Mutating an Antibody Fv Against an Actinomycete Ribosome-Associated Protein

The target was a ribosome-associated protein from Actinomycetes, or possibly one domain of it: MGDDGGVKIRDPQPGALPEPEPVPIRDESIRLGQFLKLANLADDGVRARELVTAGDVLVNGRTETRRGRQLTRGDRVTVRGPGGAQSAVVG

The starting Fv, numbered sequentially along its heavy chain (HC) and light chain (LC), was: VH: EVKLVESGGGLVQPGGSLKLSCATSGFTFSNHAMYWVRQNSEKRLEWVAFIVDTGSVAFYADIVKGRFTISRDNAKNTLYLQMSRLKSEDTAMYYCTREAFYPISARFFVFANADWGQGTLVTVSA VL: DIQMTQTTSSLSASLGDRVTISCRASQDINSYLNWYQQKPDGTVKLLIFYASSLQSGVPSRFSGSGSGTDYSLTISNLEQEDIATYFCQQDYGRAVTFGGGTKLEIL

Computed backbone of the complex, before any changes:
């Protein structure tokens, strides 16, 4: 028997969760702050900055505090909100 | 199996300092945010501090802000709480807890304090 | 801060009974509510997350329900091991808060 999940029900891990539909980008990369707006994870640049600075944004499961972090296709961005988290994948 | 073991509690006079540790094993520590939660003599549970997986951002309950510092050493799988200017109201059992994410759908996750240590007792008394 | 109220601080019941423990939030918390069990030795376990989702390894006789401001934990077919104090917790806000606990004793 693997772990029964009582200790590890389900933690977000790269590749362990169903993948959301990718959010297409037109160039080879996009800055994190721009992607948050493009993916509707932040309503505007002010909100994007607030989320990133507060440590509420994860890139590939790790907290990212730089709005200028470059993202490429396949990167997963997760944003903490009230009580929960929303994710999008760069496509 | 997940293990969280707190240490460093004890008896201290008002105005004193203590540093608590939480040694962890059985999970990838660097992937998880962590909390300190305390339980007073009336058995009420109170959030104390929160730190993100990297250690780069921390938040505190208002009543401990400026006196307590949460930190972590991801190479040693250990969480810390530095307590300063201790007051009688800080007397409590201090628990470290692991935050876990739970999928509700492909895009939506929720959180809970999935694992708790046994606690370490801090007593602040003249 | 969001205040969580468990009006019943202590509850007695018999083996095999069904009990319901209530928890009320001072504002709508949109089901961001968790339930914890603290055994007499102090050990704390997560039972229910997101109001009604059962943590793995927790017996199915435990269930959670509710929405908005009003939430409940139901324990059916009580067993001796269910002697514990039960706490609700909101994590809607960053400052998570707990109810005052409901101590369950079995006659």
């Amino acid at each position: 028997m693997g772990d029964d999940g009582g200790v590890k029900i389900r933690d977000p891990q790269p590749g362990a969760l169903p993948e959301p539909e990718p959010v297409p980008i037109r160039d080879e990369s996009i800055r994190l702050g721009q992607f948050l707006k493009l993916a509707n994870l932040a309503d505007d640049g002010v909100r994007a900055r607030e989320l990133v600075t507060a440590g509420d944004v994860l890139v590939n499961g790790r907290t990212e505090t730089r709005r200028g972090r470059q993202l490429t296709r396949g990167d997963r961005v997760t944003v903490r909100g009230p009580g929960g988290a929303q994710s999008a994948v760069v496509g | 199996e997940v293990k969280l073991v707190e240490s460093g509690g004890g008896l201290v006079q008002p105005g004193g300092s203590l540093k608590l540790s939480c040694a962890t094993s059985g999970f990838t520590f660097s992937n998880h945010a962590m909390y300190w939660v305390r339980q007073n003599s009336e058995k009420r549970l109170e959030w104390v501090a929160f730190i993100v997986d990297t250690g780069s951002v921390a938040f505190y309950a208002d009543i401990v802000k400026g006196r307590f510092t949460i930190s972590r050493d991801n190479a040693k799988n250990t969480l810390y709480l530095q307590m300063s200017r201790l007051k009688s109201e800080d007397t409590a059992m201090y628990y470290c807890t692991r935050e876990a994410f739970y999928p509700i759908s492909a895009r939506f996750f929720v959180f809970a304090n999935a694992d708790w240590g046994q606690g370490t007792l801090v007593t602040v008394s003249a | 801060d969001i205040q969580m109220t468990q009006t019943t601080s202590s509850l007695s019941a018999s083996l095999g009974d069904r009990v319901t423990i209530s928890c009320r939030a001072s504002q709508d918390i949109n089901s961001y509510l968790n339930w914890y069990q603290q055994k007499p030795d102090g050990t704390v376990k997560l039972l229910i997350f997101y109001a009604s989702s059962l943590q793995s390894g927790v017996p199915s006789r435990f269930s959670g329900s509710g929405s908005g401001t009003d939430y409940s934990l139901t324990i059916s077919n009580l067993e001796q091991e269910d002697i514990a104090t039960y706490f609700c917790q909101q994590d809607y806000g960053r400052a998570v808060t707990f109810g005052g606990g409901t101590k369950l004793e079995i006659l």

All structures and outcomes here were computed, and none was tested by experiment.

In the HC V52L+T54V mutant, the predicted interaction with the target was greatly weakened. In CDR-H2, Val52 had packed against target Thr63, which HC Thr54 only grazed. The mutant could not be placed reliably, so crowding by the larger leucine remained only a possible explanation.

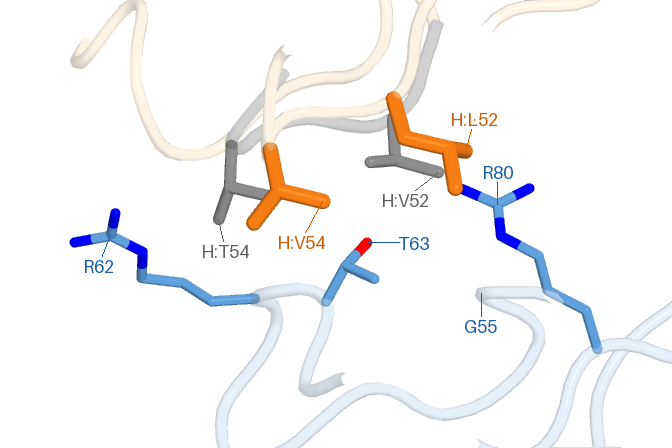
HC V52L+T54V near target Arg62 and Thr63, with old side chains gray, new ones orange and target residues blue. In every panel, a dashed line is a polar contact in that particular model; only those that persist from model to model count as bonds in the text.

For LC S56N+R94G, predicted affinity fell far below that of the parent sequence, and no dependable complex emerged. LC Ser56 had made no lasting contact, whereas LC Arg94 had formed a salt bridge with target Asp56. Glycine cannot supply that charge, making its loss the likelier cause.

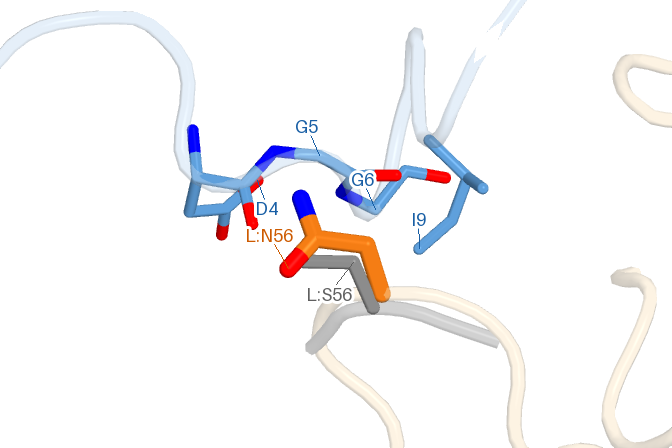
LC S56N, overlaid on the parent pose, near target Asp4, Gly5, Gly6 and Ile9.

When HC E99D+LC D91P was applied, contact with the target was predicted to weaken. The shorter HC Asp99 kept the salt bridge to target Arg80, and LC position 91 made no steady contact either way. The antibody shifted, perhaps to accommodate the shorter acid or the rigid proline, and new packing by HC Phe50 and Phe108 did not compensate.

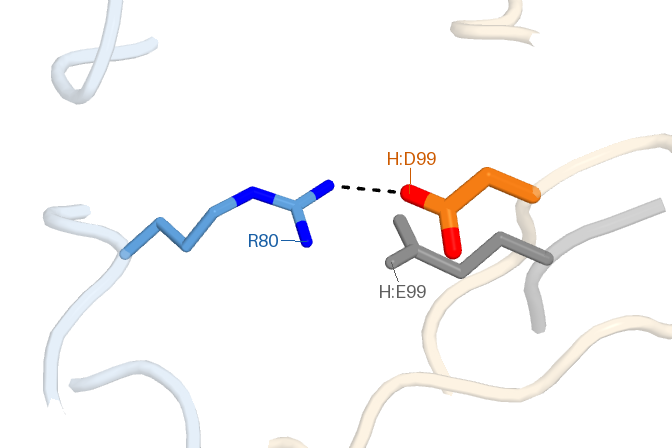
HC E99D beside target Arg80.

In HC D53I+F109R, the modelled interaction was severely weakened, leaving the binding mode uncertain. HC Asp53 had paired with target Arg62 and hydrogen-bonded to Thr63, roles that isoleucine's side chain cannot fill. HC Phe109 had packed on target Pro12 and bonded backbone to backbone with Ala85. Either the lost acid or the lost ring could have been responsible.

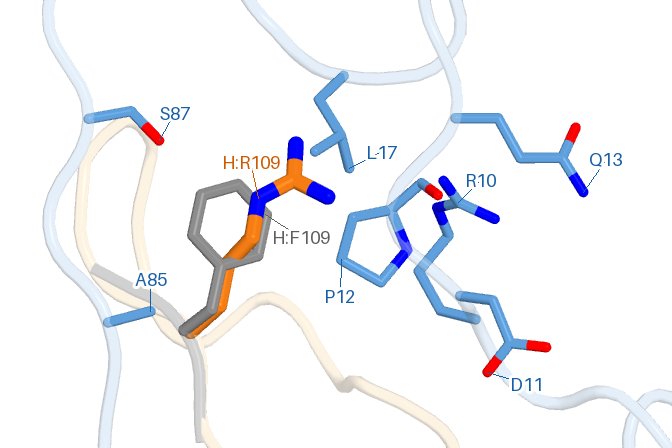
HC F109R, overlaid on the parent pose, near target Pro12, Ala85 and Ser87.

For HC V52L+R107V, expected affinity dropped sharply, again without a trustworthy pose. In CDR-H3, Arg107 had lain against target Pro20 and made a backbone hydrogen bond with Ser87, and a short, branched valine may have fitted poorly there. However, V52L had already appeared in a much weaker mutant and might have sufficed.

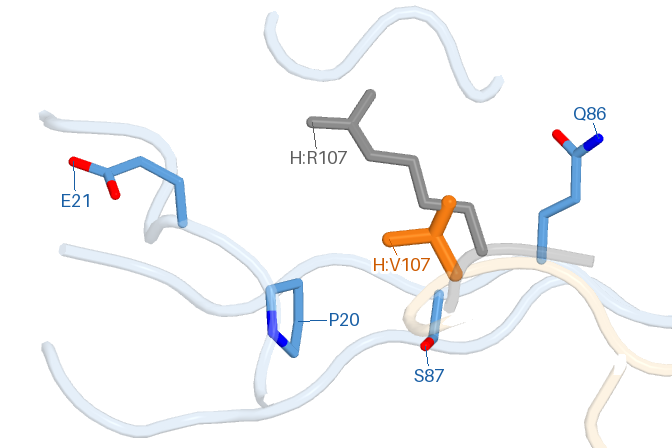
HC R107V near target Pro20, Gln86 and Ser87.

With HC Y102P+LC Q55N, contact was predicted to weaken greatly, and no convincing complex formed. HC Tyr102 had only brushed target Arg10, and LC Gln55 had no stable partner. These contacts did not explain the result, although proline might have distorted CDR-H3.

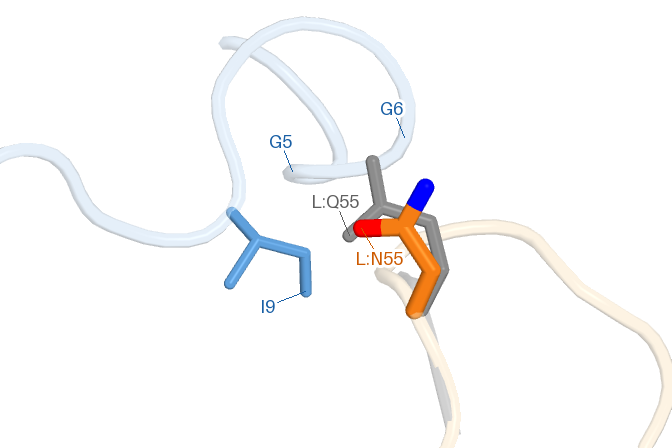
LC Q55N, overlaid on the parent pose, near target Gly5, Gly6 and Ile9.

In HC Y102G+LC S56N, the computed interaction was also much weakened and the pose unresolved. Neither original residue had touched the target appreciably. The glycine and proline results together suggested that HC Tyr102 helped shape its loop, though neither mutation was tested alone.

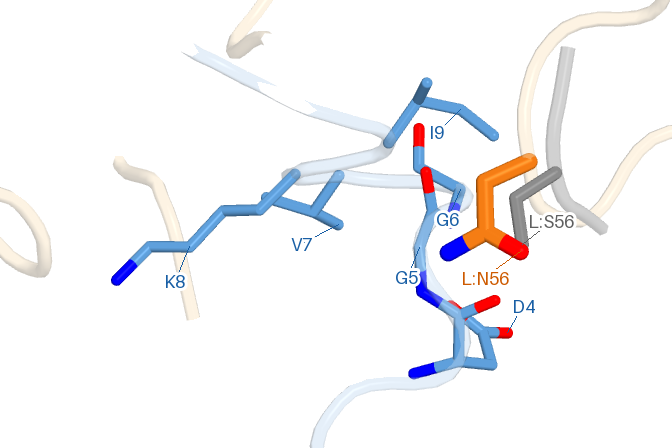
LC S56N near target residues Asp4 to Ile9.

For HC Y102F+F109Y, predicted affinity fell. In a shifted pose, HC Phe102 packed on target Ile9. HC Tyr109 kept the backbone bond to target Ala85, left Pro12 for Arg76 and Ser87, and hydrogen-bonded to Arg76. Keeping both rings may have preserved a defined complex, but the new contacts did not account for the decline.

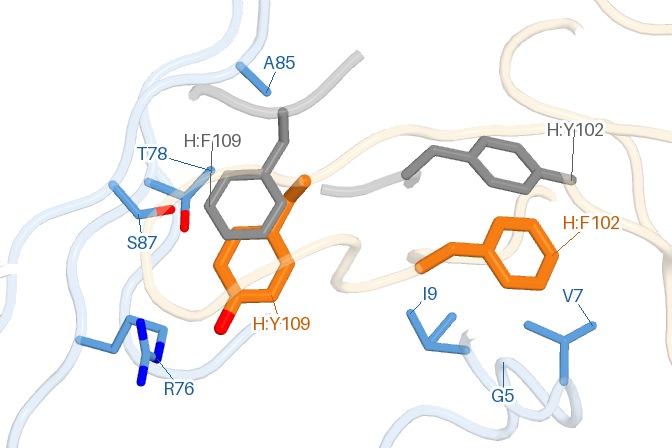
HC Y102F+F109Y with target Ile9, Arg76, Ala85 and Ser87.

When HC N31R+R98W was applied, contact was predicted to strengthen, and this mutant became the parent sequence. HC Asn31 had grazed target Arg62, and Arg31 now placed a like charge near it. HC Trp98 gave up the salt bridge to target Asp11 and scarcely reached Lys8, while HC Asp53 lost its bridge to target Arg62. These changes looked unfavorable and left the gain unexplained.

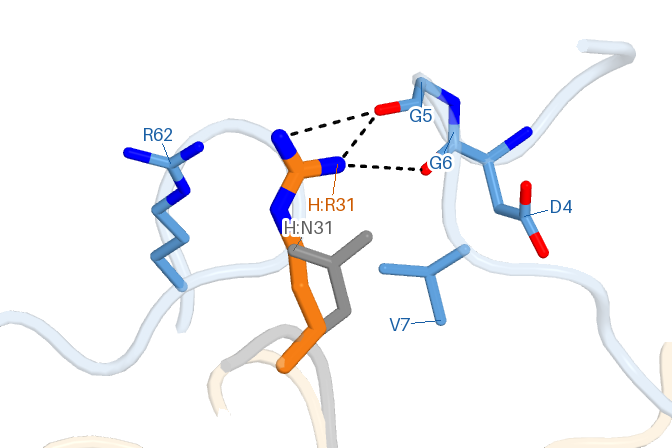
HC N31R with target Arg62 and residues Asp4 to Val7.

In HC F50R+P103T, the predicted interaction was weakened. HC Arg50 put a positive charge near target Arg80, which phenylalanine had lightly touched. HC Thr103 traded proline's packing on target Ile9 for glancing contacts, and HC Tyr102 lost its hold on Ile9 too. Repulsion and looser packing plausibly outweighed the restored bridge from HC Asp53 to target Arg62.

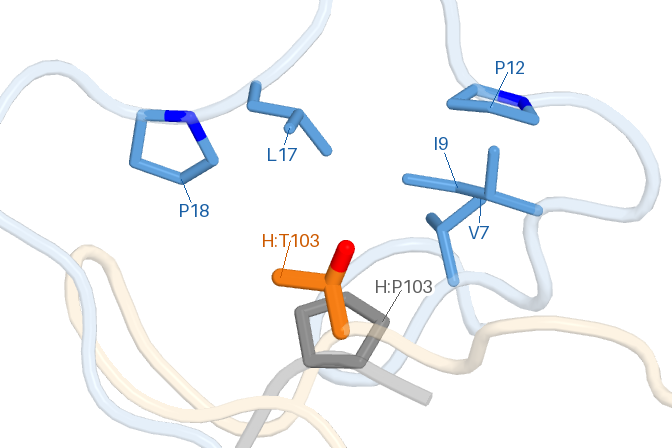
HC P103T near target Val7, Ile9, Pro12 and Leu17.

For HC F101I+A106G, modelled affinity fell steeply. HC Phe101 had skimmed target Thr78 and Ala85, whereas isoleucine skimmed Ile9. HC Ala106 had packed on target Glu19 and Pro20, but glycine made only faint contacts, and LC Tyr32 lost its packing on target Gly84. Removing the alanine methyl group may have both cost contact and loosened the loop.

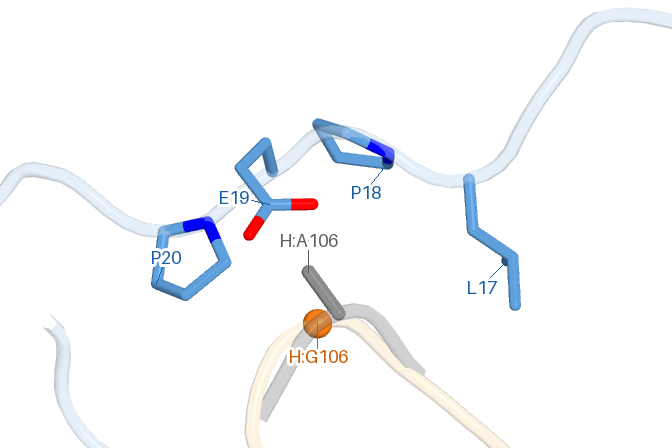
HC A106G beside target residues Leu17 to Pro20.

With HC F50S+I104T, contact was expected to weaken. HC Ser50 lost the light touch on target Arg80, and HC position 104 had no steady contact before or after. The pose moved, and the mutant lost ground despite new hydrogen bonds from HC Thr28 and His32 to target Asp11. The original hydrophobic residues may have supported the antibody's own loops.

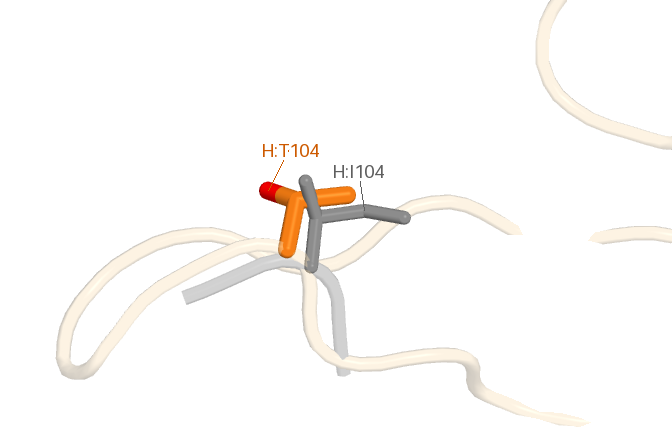
HC I104T, with no target residue close enough to be drawn.

In HC G26L+F101M, the predicted interaction was strengthened, and both mutations entered the parent sequence. In CDR-H1, Leu26 just reached target Asp3 and Asp4, where glycine had made no steady contact. HC Met101 lost phenylalanine's slight contacts, while HC Asp53 regained its bridge to target Arg62. The benefit may therefore have been indirect, and could not be assigned to either mutation.

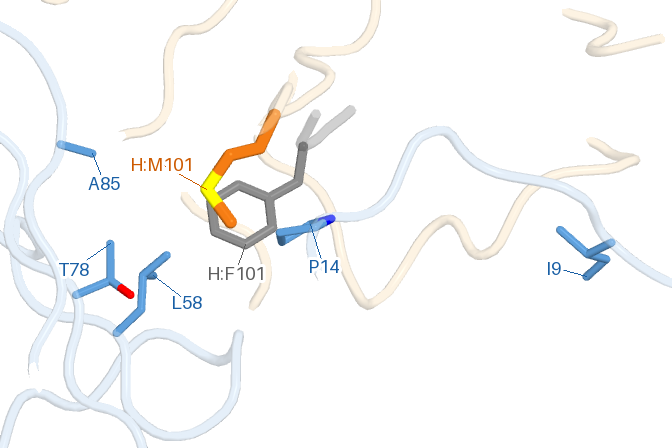
HC F101M near target Leu58, Thr78 and Ala85.

For HC F108Q+F109Y, predicted affinity stayed about level, and the parent sequence was retained. HC Phe108 had only brushed target Gly83 to Gln86, and glutamine kept part of that contact. HC Tyr109 preserved the backbone bond to target Ala85 and again hydrogen-bonded to Arg76. Tyrosine thus seemed tolerable here, but the extra bond brought no net gain.

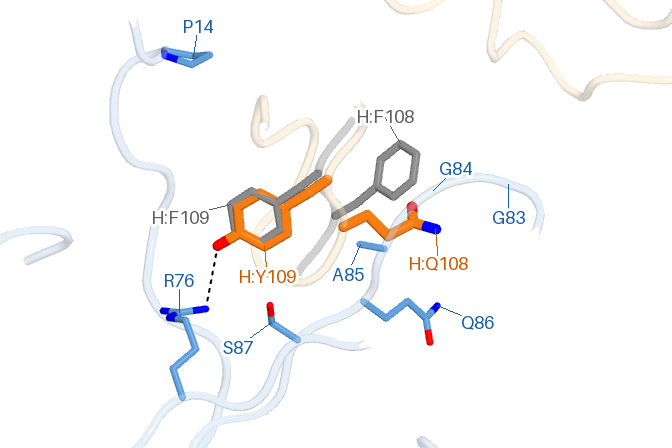
HC F108Q+F109Y with target Arg76 and residues Gly83 to Ser87.

When HC W98R+LC Y32N was applied, contact was predicted to strengthen, giving a new parent sequence. HC Trp98 had no steady partner, and restoring arginine recovered the salt bridge to target Asp11. LC Asn32, like the larger tyrosine, packed on target Gly83 and hydrogen-bonded to its backbone. The pose shifted, bringing HC Pro103 onto target Pro12 and HC Phe108 onto Gly83. The bridge probably helped in this setting, although an earlier gain had come despite its loss.

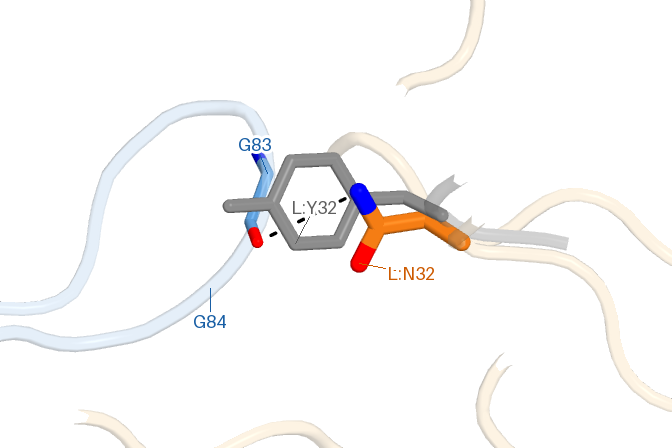
LC Y32N beside target Gly83 and Gly84.

In HC L26F+A106V, the modelled interaction was essentially preserved, and neither mutation was kept. HC position 26 exchanged a marginal contact with target Ile9 for one with Val7. HC Val106 retained alanine's packing on target Pro20 and added Pro18, suggesting that this proline-rich stretch accepted either small hydrophobic residue.

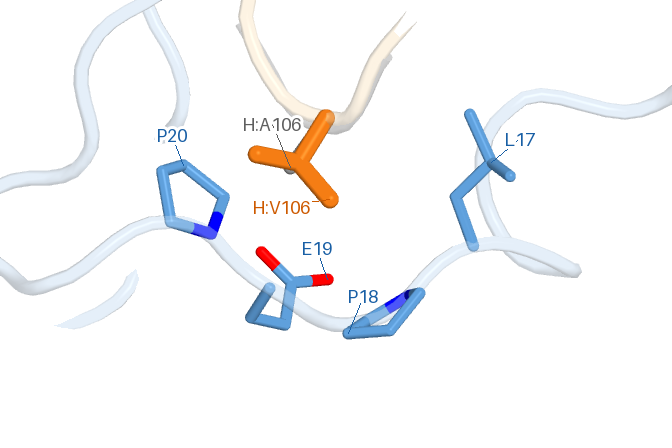
HC A106V beside target Pro18 and Pro20.

For LC Y92V+R94D, expected affinity fell. LC Val92 still touched target Gly83 but lost tyrosine's packing on Pro82 and the backbone bond to Gly83. LC Asp94 could not pair with the like-charged target Asp56. HC Phe59 and Met101 also lost their packing on target Ala54 and Leu58, respectively. As with LC R94G, the result pointed to a role for the salt bridge without isolating it.

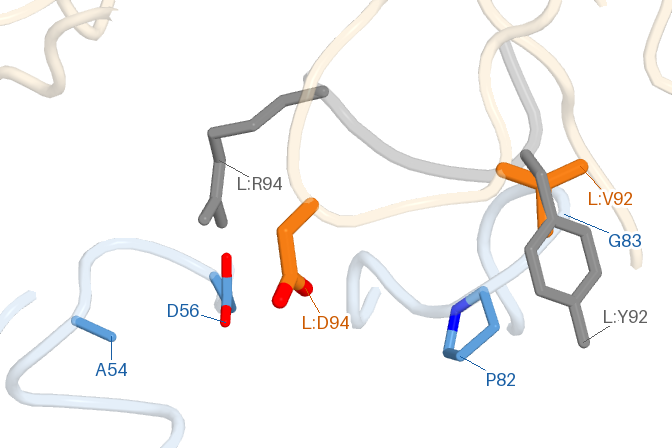
LC Y92V+R94D with target Asp56, Pro82 and Gly83.

With HC L26G+S30T, contact was predicted to persist largely unchanged, and the parent sequence stood. HC Gly26 lost a faint contact with target Ile9, HC Thr30 grazed target Arg62 as serine had, and HC Tyr102 slipped off target Pro12. HC Leu26 therefore appeared to contribute little by this stage.

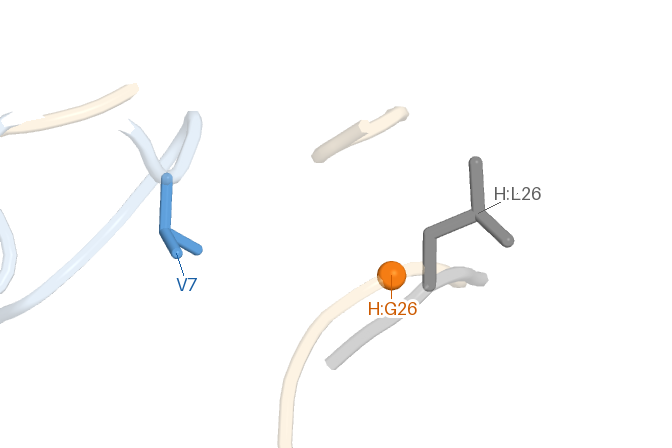
HC L26G near target Val7.

The best design carried HC G26L+N31R+F101M and LC Y32N, and was predicted to bind far better than the starting Fv, with a confidently modelled interface: VH: EVKLVESGGGLVQPGGSLKLSCATSLFTFSRHAMYWVRQNSEKRLEWVAFIVDTGSVAFYADIVKGRFTISRDNAKNTLYLQMSRLKSEDTAMYYCTREAMYPISARFFVFANADWGQGTLVTVSA VL: DIQMTQTTSSLSASLGDRVTISCRASQDINSNLNWYQQKPDGTVKLLIFYASSLQSGVPSRFSGSGSGTDYSLTISNLEQEDIATYFCQQDYGRAVTFGGGTKLEIL

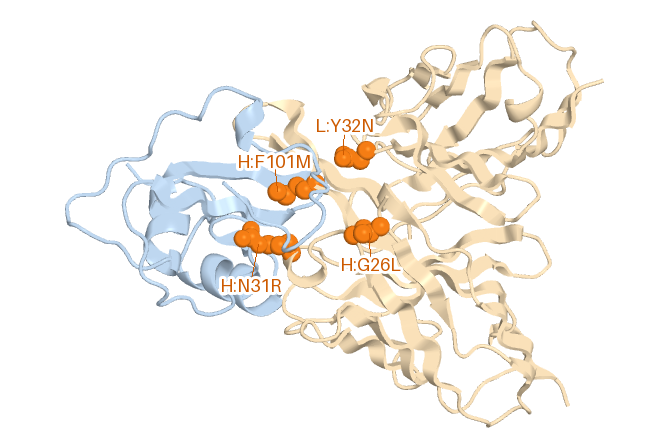
The final complex, with the target pale blue, the antibody pale orange and side chains that differ from the start as orange spheres.

Overall, the predictions favored complementary charges around a largely hydrophobic CDR-H3. Acids at HC 53 and 99 met target Arg62 and Arg80, while arginines at HC 98 and LC 94 met target Asp11 and Asp56, although the bridges to Arg62 and Asp11 were not indispensable. The target's prolines at 12, 14 and 20 suited rings at HC 102, 103 and 109 and alanine or valine at HC 106. Backbone bonds from HC Arg107, HC Phe109 and LC Tyr92 held target Ser87, Ala85 and Gly83, respectively, supported by packing from HC Phe111 and a hydrogen bond from LC Asn32. HC Arg31 and Met101 belonged to the favored combination, though their separate contributions were unknown.

The predictions disfavored mutants with leucine at HC 52, glycine or proline at HC 102, glycine at HC 106, or replacements of HC Phe50, HC Asp53 or LC Arg94. Because every mutation was tested with a partner, these preferences remained inferences.